The target was a helix-turn-helix transcriptional regulator from Kocuria palustris, taken as this sequence: MTTQVFQTDCAVTPGSHLAEWIEDCRLSKASAAWVLDLEPQRLDDVISGAQPIDAALAARLETRTTIPQLSWLRLERTYLQELARLGLTRPVRAAQRPHHDSTQESAPEH

The starting design was an 81-residue minibinder: GAERRVARLIERMLEAAKANGLADIQADMAEFHREFFRIIDEERGGGTPITSVEDLSEADFRLFMLGNRRLQRLILEARAQ

Backbone model:
Amino acid sequence: MTTQVFQTDCAVTPGSHLAEWIEDCRLSKASAAWVLDLEPQRLDDVISGAQPIDAALAARLETRTTIPQLSWLRLERTYLQELARLGLTRPVRAAQRPHHDSTQESAPEH
Amino acid sequence: GAERRVARLIERMLEAAKANGLADIQADMAEFHREFFRIIDEERGGGTPITSVEDLSEADFRLFMLGNRRLQRLILEARAQ
Repeated sequence: MTTQVFQTDCAVTPGSHLAEWIEDCRLSKASAAWVLDLEPQRLDDVISGAQPIDAALAARLETRTTIPQLSWLRLERTYLQELARLGLTRPVRAAQRPHHDSTQESAPEH
Repeated sequence: GAERRVARLIERMLEAAKANGLADIQADMAEFHREFFRIIDEERGGGTPITSVEDLSEADFRLFMLGNRRLQRLILEARAQ
């Protein structure tokens, strides 16, 4: 009776395609960050959608993955269109880990 | 259709890469990109050339991404042997 339950309600992040590339190359996440010359946190944020693939990252991904920068930028544009269609905004990174120090530049309240 | 031609392209490109000693994956993938767009332009073109990722339909974009990943994986696997 519930056949449409399989339709996804989520926007597919451009980074999910990067995660698939990482799996195809049989890399751990740590090795992938090194190969892509990315900080591990930035790689996580791109995969989750918390940070975009901008033009500079797309160009770097082209040199490291051979997937053209215009492919990455197209994926990002499609993601933003899907967020808008679903009434969503880009995810935010979870709060910084304990610390102490929440205060480094302590984010302002909220 | 385009999917079968791309599958055949991947086979030819892998054999060519092996014949060249698997030495330059960047060059191999650049040639795959050129040949992919030639195939799509022949299959879909009618006036405006199809020469860039931005020109691809959604289905052809998916085919490009899958074909790119598949060829790259096959080359890397062949290198490991």

The site on the target comprised the helical residues His17, Glu20, Trp21, Asp24, Cys25, Thr63, Leu70, Ser71, Arg74, Leu75 and Arg77, together with Thr66, Ile67 and Pro68 in a loop. The binder faced it with its second and third helices and the loop between them. All structures and binding effects described here came from computational modelling and assessment of the interface, not from measurement. Each variant was made from, and compared with, the best design so far, termed the baseline.

The first variant combined Val53→Ala and Arg73→Leu. Val53, in the binder's loop, lay against the target's Leu70 and Ser71, with a backbone hydrogen bond to Arg74, while Arg73, in the third helix, formed a salt bridge and a hydrogen bond with the target's Asp24. Binding was evaluated for the pair, which was predicted to hurt it severely. Ala53 kept the contacts of valine, but Leu73 merely rested against Asp24. Leaving that carboxylate without one of its partners was a plausible cause, although the smaller side chain at 53 may have contributed.

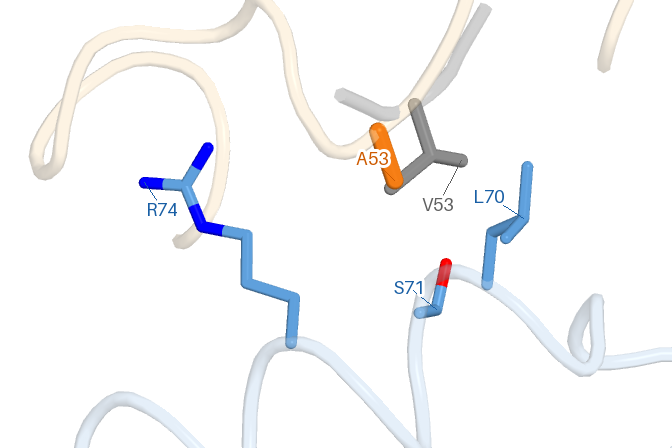
Val53→Ala beside the target's Leu70, Ser71 and Arg74, with the old side chain in gray, the new one in orange and target residues in blue. Each close-up shows one of several predicted models, with close polar atoms joined by dashes; a bond that most other predictions lack is treated as absent in the text.

Met65→Gln and Arg69→Lys altered two residues of the third helix, the first packed on the target's Ile67 and the second salt-bridged to its Glu20 and Asp24. Given these mutations, the variant was expected to fall far short of the baseline. Lys69 retained both salt bridges, whereas Gln65 left Ile67 and only grazed the target's His17 and Leu75. The binder's His33 also lost its hydrogen bond to the backbone of the target's Thr66. A polar amide probably suited this hydrophobic patch poorly, though lysine may also have been an imperfect substitute for arginine.

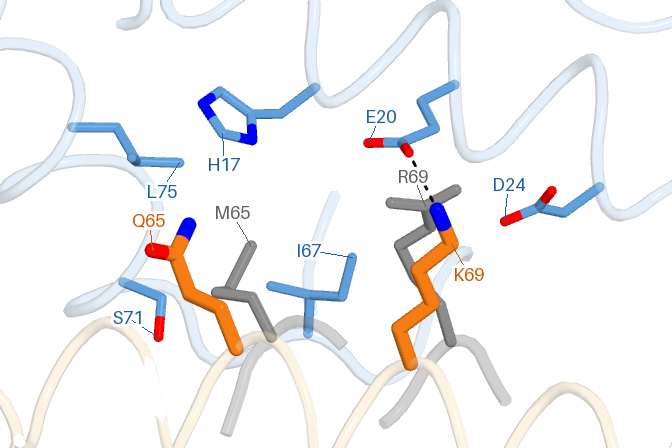
Met65→Gln and Arg69→Lys with the target's His17, Glu20, Asp24, Ile67 and Leu75.

Glu58→Asp shortened a side chain in the third helix that formed a salt bridge with the target's Arg74. Next to the baseline, this variant was predicted to bind better, and it became the new baseline. Asp58 made the same salt bridge, so the contacts did not explain the gain. A shorter side chain may have given up less freedom in holding the arginine.

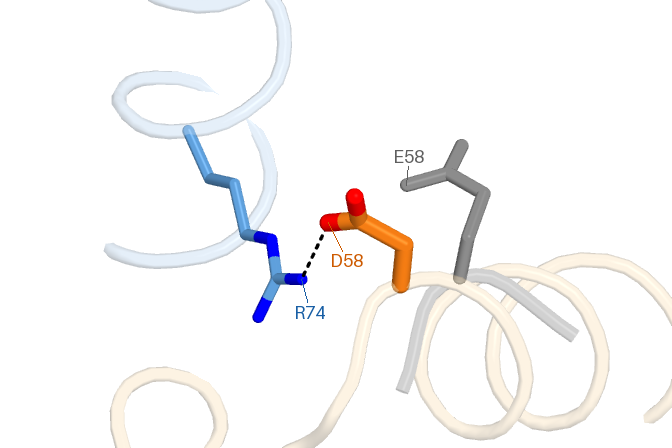
Glu58→Asp with the target's Arg74.

Phe61→Ile replaced an aromatic ring in the third helix that lay across the target's Ser71, Arg74 and Leu75. The modelled complex bound less tightly than the baseline. Ile61 reached Arg74 and Leu75 but not Ser71, and the binder's Ser57 lost a backbone hydrogen bond to Arg74. New packing by the binder's Met65 did not compensate. The broad, flat ring apparently covered this surface better than a branched aliphatic group.

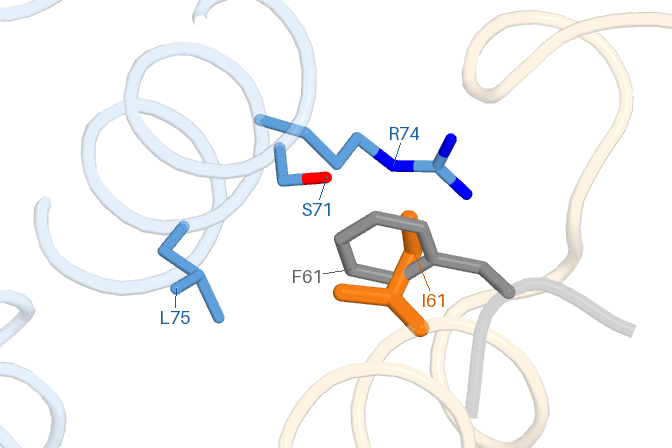
Phe61→Ile with the target's Ser71, Arg74 and Leu75.

Gln72→Val removed an amide in the third helix that hydrogen-bonded to the target's Trp21, Thr66 and the backbone of Thr65. The mutation was predicted to hurt binding greatly. Val72 made only marginal contact with the target's Trp21, Cys25 and Thr66. Valine was probably too short to occupy this space, and its β-branched side chain is also less favorable in a helix.

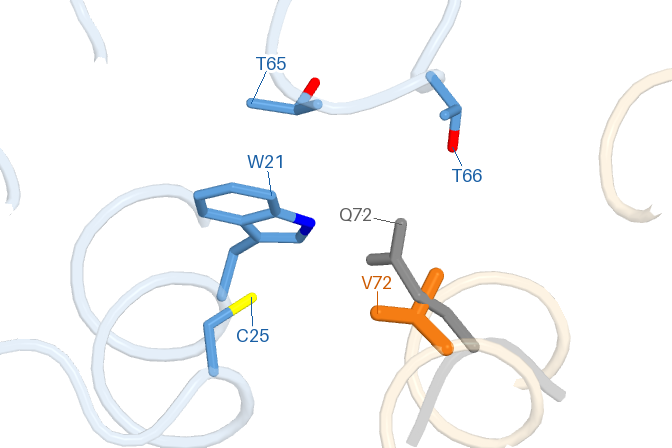
Gln72→Val with the target's Trp21, Cys25, Thr65 and Thr66.

Ala30→Arg, in the second helix, and Gly47→Glu, in the loop, changed residues with no persistent target contact. With both, the variant was expected to surpass the baseline, and the pair was carried forward. Neither new side chain engaged the target. The binder's Gln26 gained packing on the target's Thr66, while Gln72 lost all three hydrogen bonds, which suggested that those bonds were dispensable. The benefit may have been indirect, through the binder's conformation, and could not be assigned to either mutation.

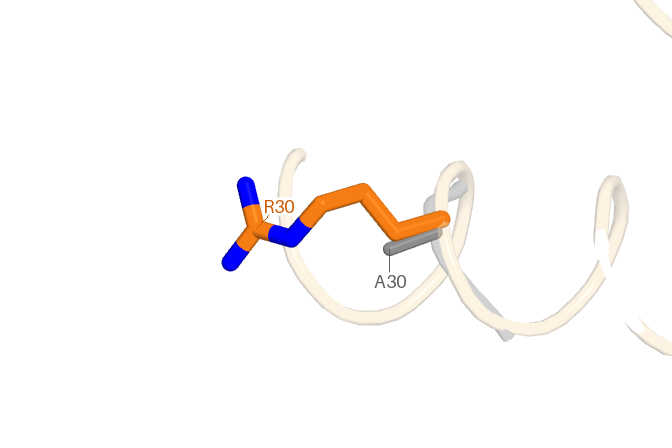
Ala30→Arg, with no target residue near enough to be drawn.

Asp24→Asn and Gln72→His followed. The binder's Asp24 lay in a loop without stable target contact, and Gln72 by then only brushed the target's Trp21 and Thr65. Relative to the baseline, the variant bound better in the model, and both mutations were kept. His72 packed against Trp21, whereas Asn24 made no lasting contact. An imidazole ring plausibly offered the indole more surface than glutamine or valine had, although its effect was not separated from that of removing the charge at binder position 24.

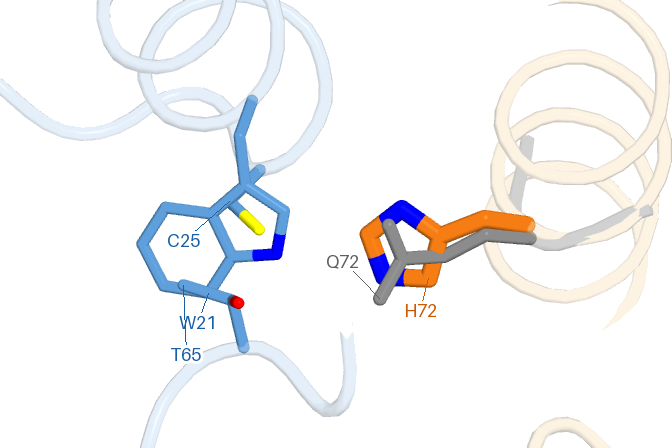
Gln72→His with the target's Trp21, Cys25 and Thr65.

Leu56→Asn altered a loop residue that met the target only through a backbone hydrogen bond to Arg74. The resulting complex was predicted to be less tight than the baseline. Asn56 preserved the bond, leaving no explanation in the contacts. Leucine may have served within the binder, supporting the loop that presented this backbone to the target.

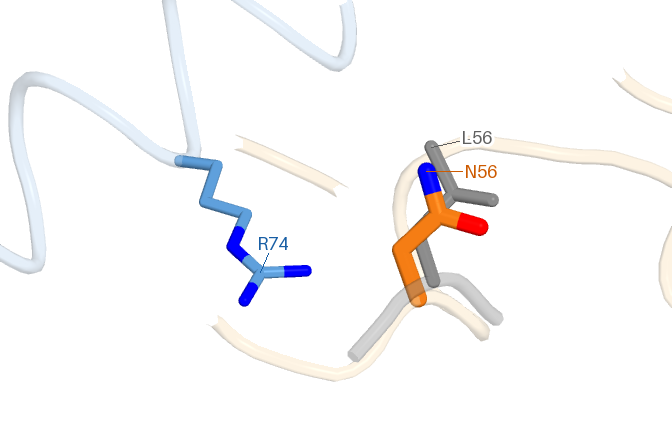
Leu56→Asn with the target's Arg74.

Glu54→Asp was paired with Arg73→His. Glu54, in the loop, packed on the target's Leu70, and Arg73 lay against and salt-bridged its Asp24. On evaluation, the pair weakened computed binding. Asp54 exchanged the Leu70 contact for a salt bridge to the target's Arg77, while His73 scarcely reached Asp24. Histidine is shorter than arginine and mostly neutral, and the new ion pair apparently did not repay the losses at the two positions.

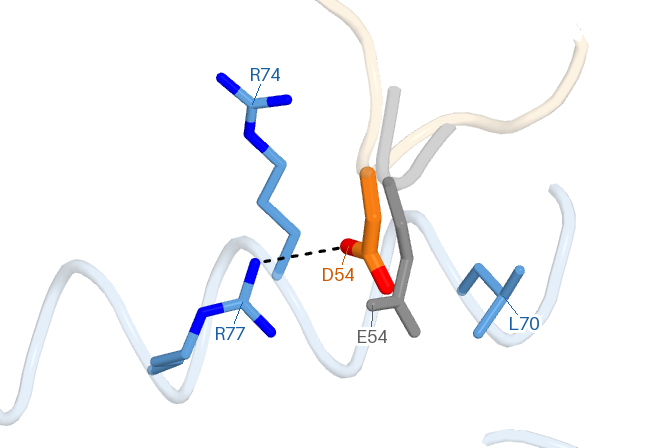
Glu54→Asp with the target's Leu70, Arg74 and Arg77.

Asn20→Arg changed a first-helix residue with no steady target contact, and the accompanying Asp58→Glu restored the original partner of the target's Arg74. The variant was expected roughly to equal the baseline, which was retained. Glu58 formed the salt bridge, and Arg20 did not engage the target. The earlier advantage of aspartate may therefore have depended on the surrounding sequence, or been offset here by Arg20.

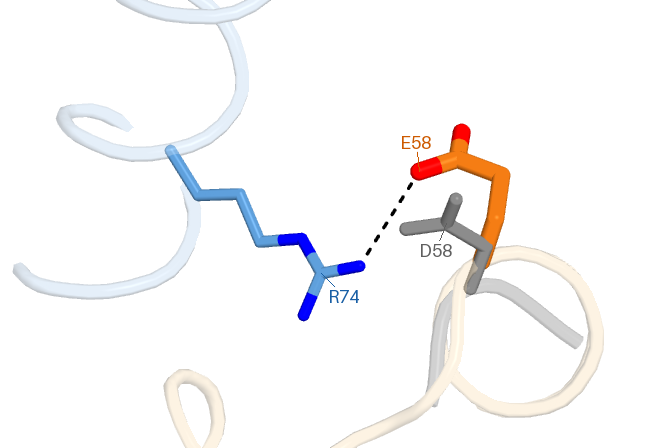
Asp58→Glu with the target's Arg74.

Leu56→Tyr and Arg69→Ile replaced the loop residue whose backbone bonded to the target's Arg74 and the arginine that bridged its Glu20 and Asp24. Next to the baseline, this variant was predicted to bind far worse. Tyr56 kept the backbone bond. Ile69 packed on the target's Asp24 and Ile67 but formed no salt bridge, and the binder's Arg73 lost its own bridge to Asp24. Despite new hydrogen bonds elsewhere, the acidic patch was left without countercharges, a likely penalty to which the loss of Leu56 may have added.

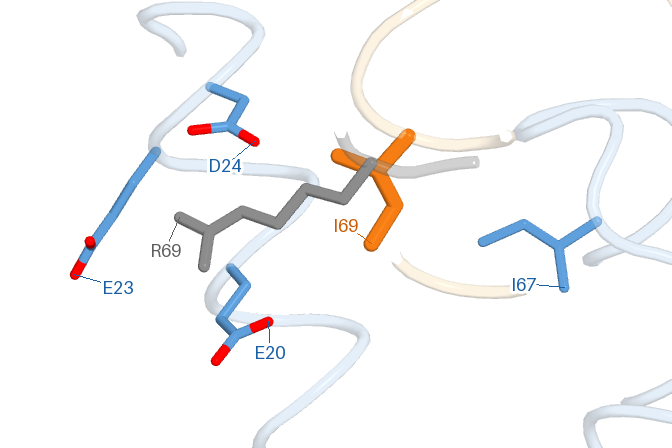
Arg69→Ile with the target's Glu20, Glu23, Asp24 and Ile67.

Leu56→Asp introduced a charge at the same loop position, where leucine had contacted the target's Arg74 through the backbone alone. The modelled complex again bound less tightly than the baseline. Asp56 kept the backbone bond and even added a salt bridge to Arg74. Since asparagine had also fared worse, the hydrophobic leucine probably mattered more to the loop than a second acid did to an arginine already paired with the binder's Asp58.

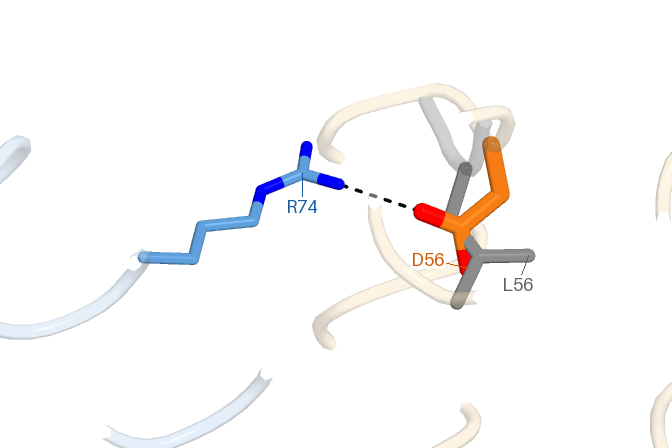
Leu56→Asp with the target's Arg74.

Ile39→Val shortened a second-helix residue that had no regular target contact, and Asn68→Gly removed a third-helix side chain that just touched the target's Ile67. Together they were predicted neither to help nor to hurt appreciably, and they were not adopted. Neither new residue held a contact with the target, consistent with both positions contributing little to the interface.

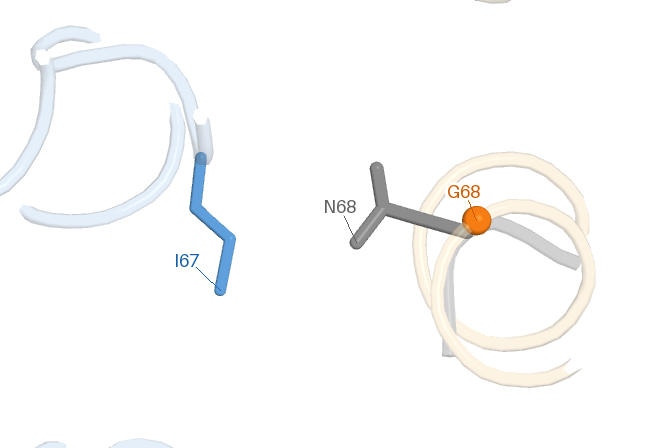
Asn68→Gly with the target's Ile67.

Val53→Trp and Glu54→Leu changed adjacent loop residues. Val53 packed on the target's Pro68, Leu70 and Arg74, and Glu54 on Leu70. Given this pair, the variant was expected to fall short of the baseline. Trp53 kept Pro68, Leu70 and the backbone bond to Arg74 but no longer packed on that arginine, while Leu54 lay against Arg74 instead of Leu70. The indole may have been too bulky, or an acid preferable near the target's Arg74 and Arg77.

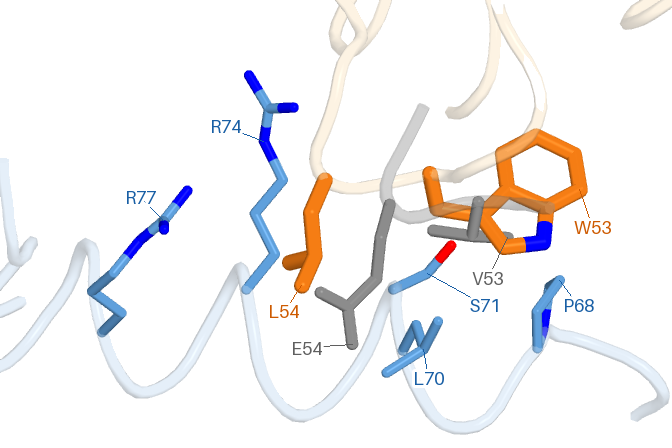
Val53→Trp and Glu54→Leu with the target's Pro68, Leu70, Ser71, Arg74 and Arg77.

Gln26→Arg and Arg38→Ala both lay in the second helix. Gln26 hydrogen-bonded to the backbone of the target's Thr63 and packed on Thr66, whereas Arg38 had no sustained contact. The variant was predicted to bind about as well as the baseline, which stayed in place. The binder's Arg26 reproduced both interactions, and Ala38 made none. Position 26 seemed to accept either long hydrogen-bond donor.

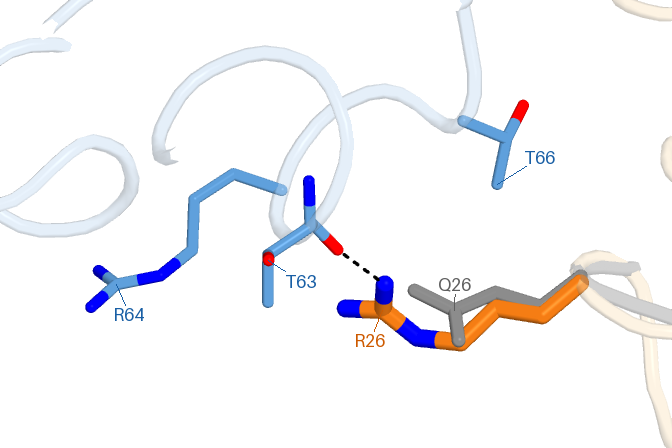
Gln26→Arg with the target's Thr63, Arg64 and Thr66.

Glu54→Lys reversed the charge of the residue packed on the target's Leu70, and Phe61→Met replaced the ring covering its Ser71, Arg74 and Leu75. The computed complex was weaker than the baseline. Met61 kept all three contacts, while Lys54 left Leu70 and only skimmed Arg74. A positive charge beside the target's arginines was probably unfavorable, and methionine may have filled the site less well than phenylalanine, but the two effects could not be separated.

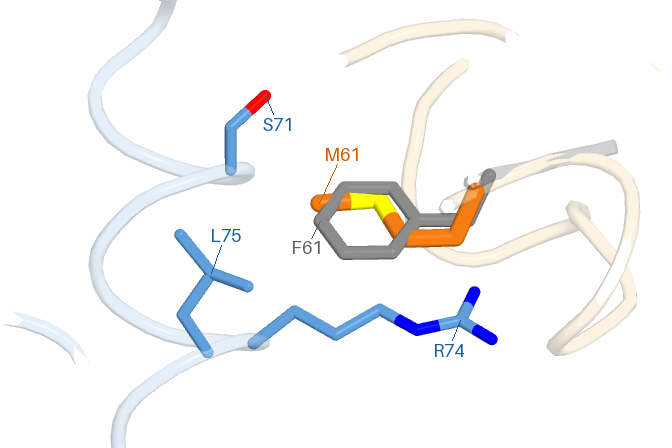
Phe61→Met with the target's Ser71, Arg74 and Leu75.

The best design overall therefore carried Asp24→Asn, Ala30→Arg, Gly47→Glu, Glu58→Asp and Gln72→His. It was predicted to bind far better than the starting design, through a confidently modelled interface, and had this sequence: GAERRVARLIERMLEAAKANGLANIQADMREFHREFFRIIDEERGGETPITSVEDLSDADFRLFMLGNRRLHRLILEARAQ

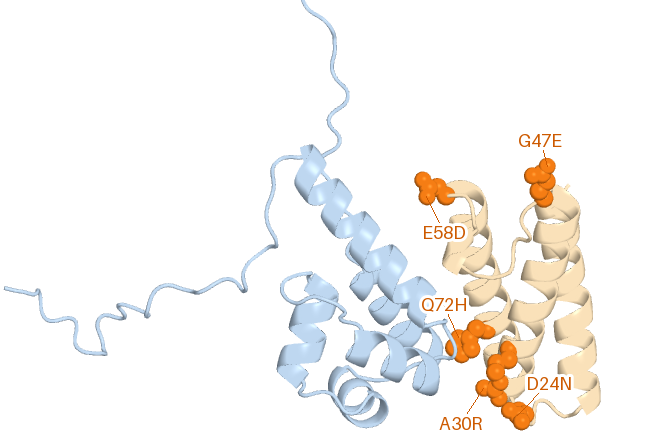
The final complex, with the target in pale blue, the binder in pale orange and the side chains that differ from the start as orange spheres.

Taken together, the predictions favored a binder that met two oppositely charged regions of the target and covered the hydrophobic surface between them. The target's Glu20 and Asp24 were best served by long, basic side chains, here arginines at binder positions 69 and 73. Its Arg74 was held by an acid at 58, with aspartate at least as good as glutamate, and by the loop backbone at 53, 56 and 57. Between these regions, the favored arrangement placed Phe61 on the target's Ser71, Arg74 and Leu75, Met65 on its Ile67, and His72 on its Trp21. A long hydrogen-bond donor at 26 reached the target's Thr63, while the binder's Met29, His33, Phe64 and Leu76 supplied further packing that was never varied. In the loop, the predictions favored retaining Val53, Glu54 and Leu56.

The clearest substitutions to avoid, each tested alone, were a small polar residue at 56, isoleucine at 61 and valine at 72. Paired mutations also argued, less conclusively, against losing the positive charge at 69 or 73, making 65 polar, or placing a basic residue at 54. Neither variant that gained a new salt bridge was predicted to bind better, so added ion pairs appeared a poor exchange for existing packing and charge complementarity.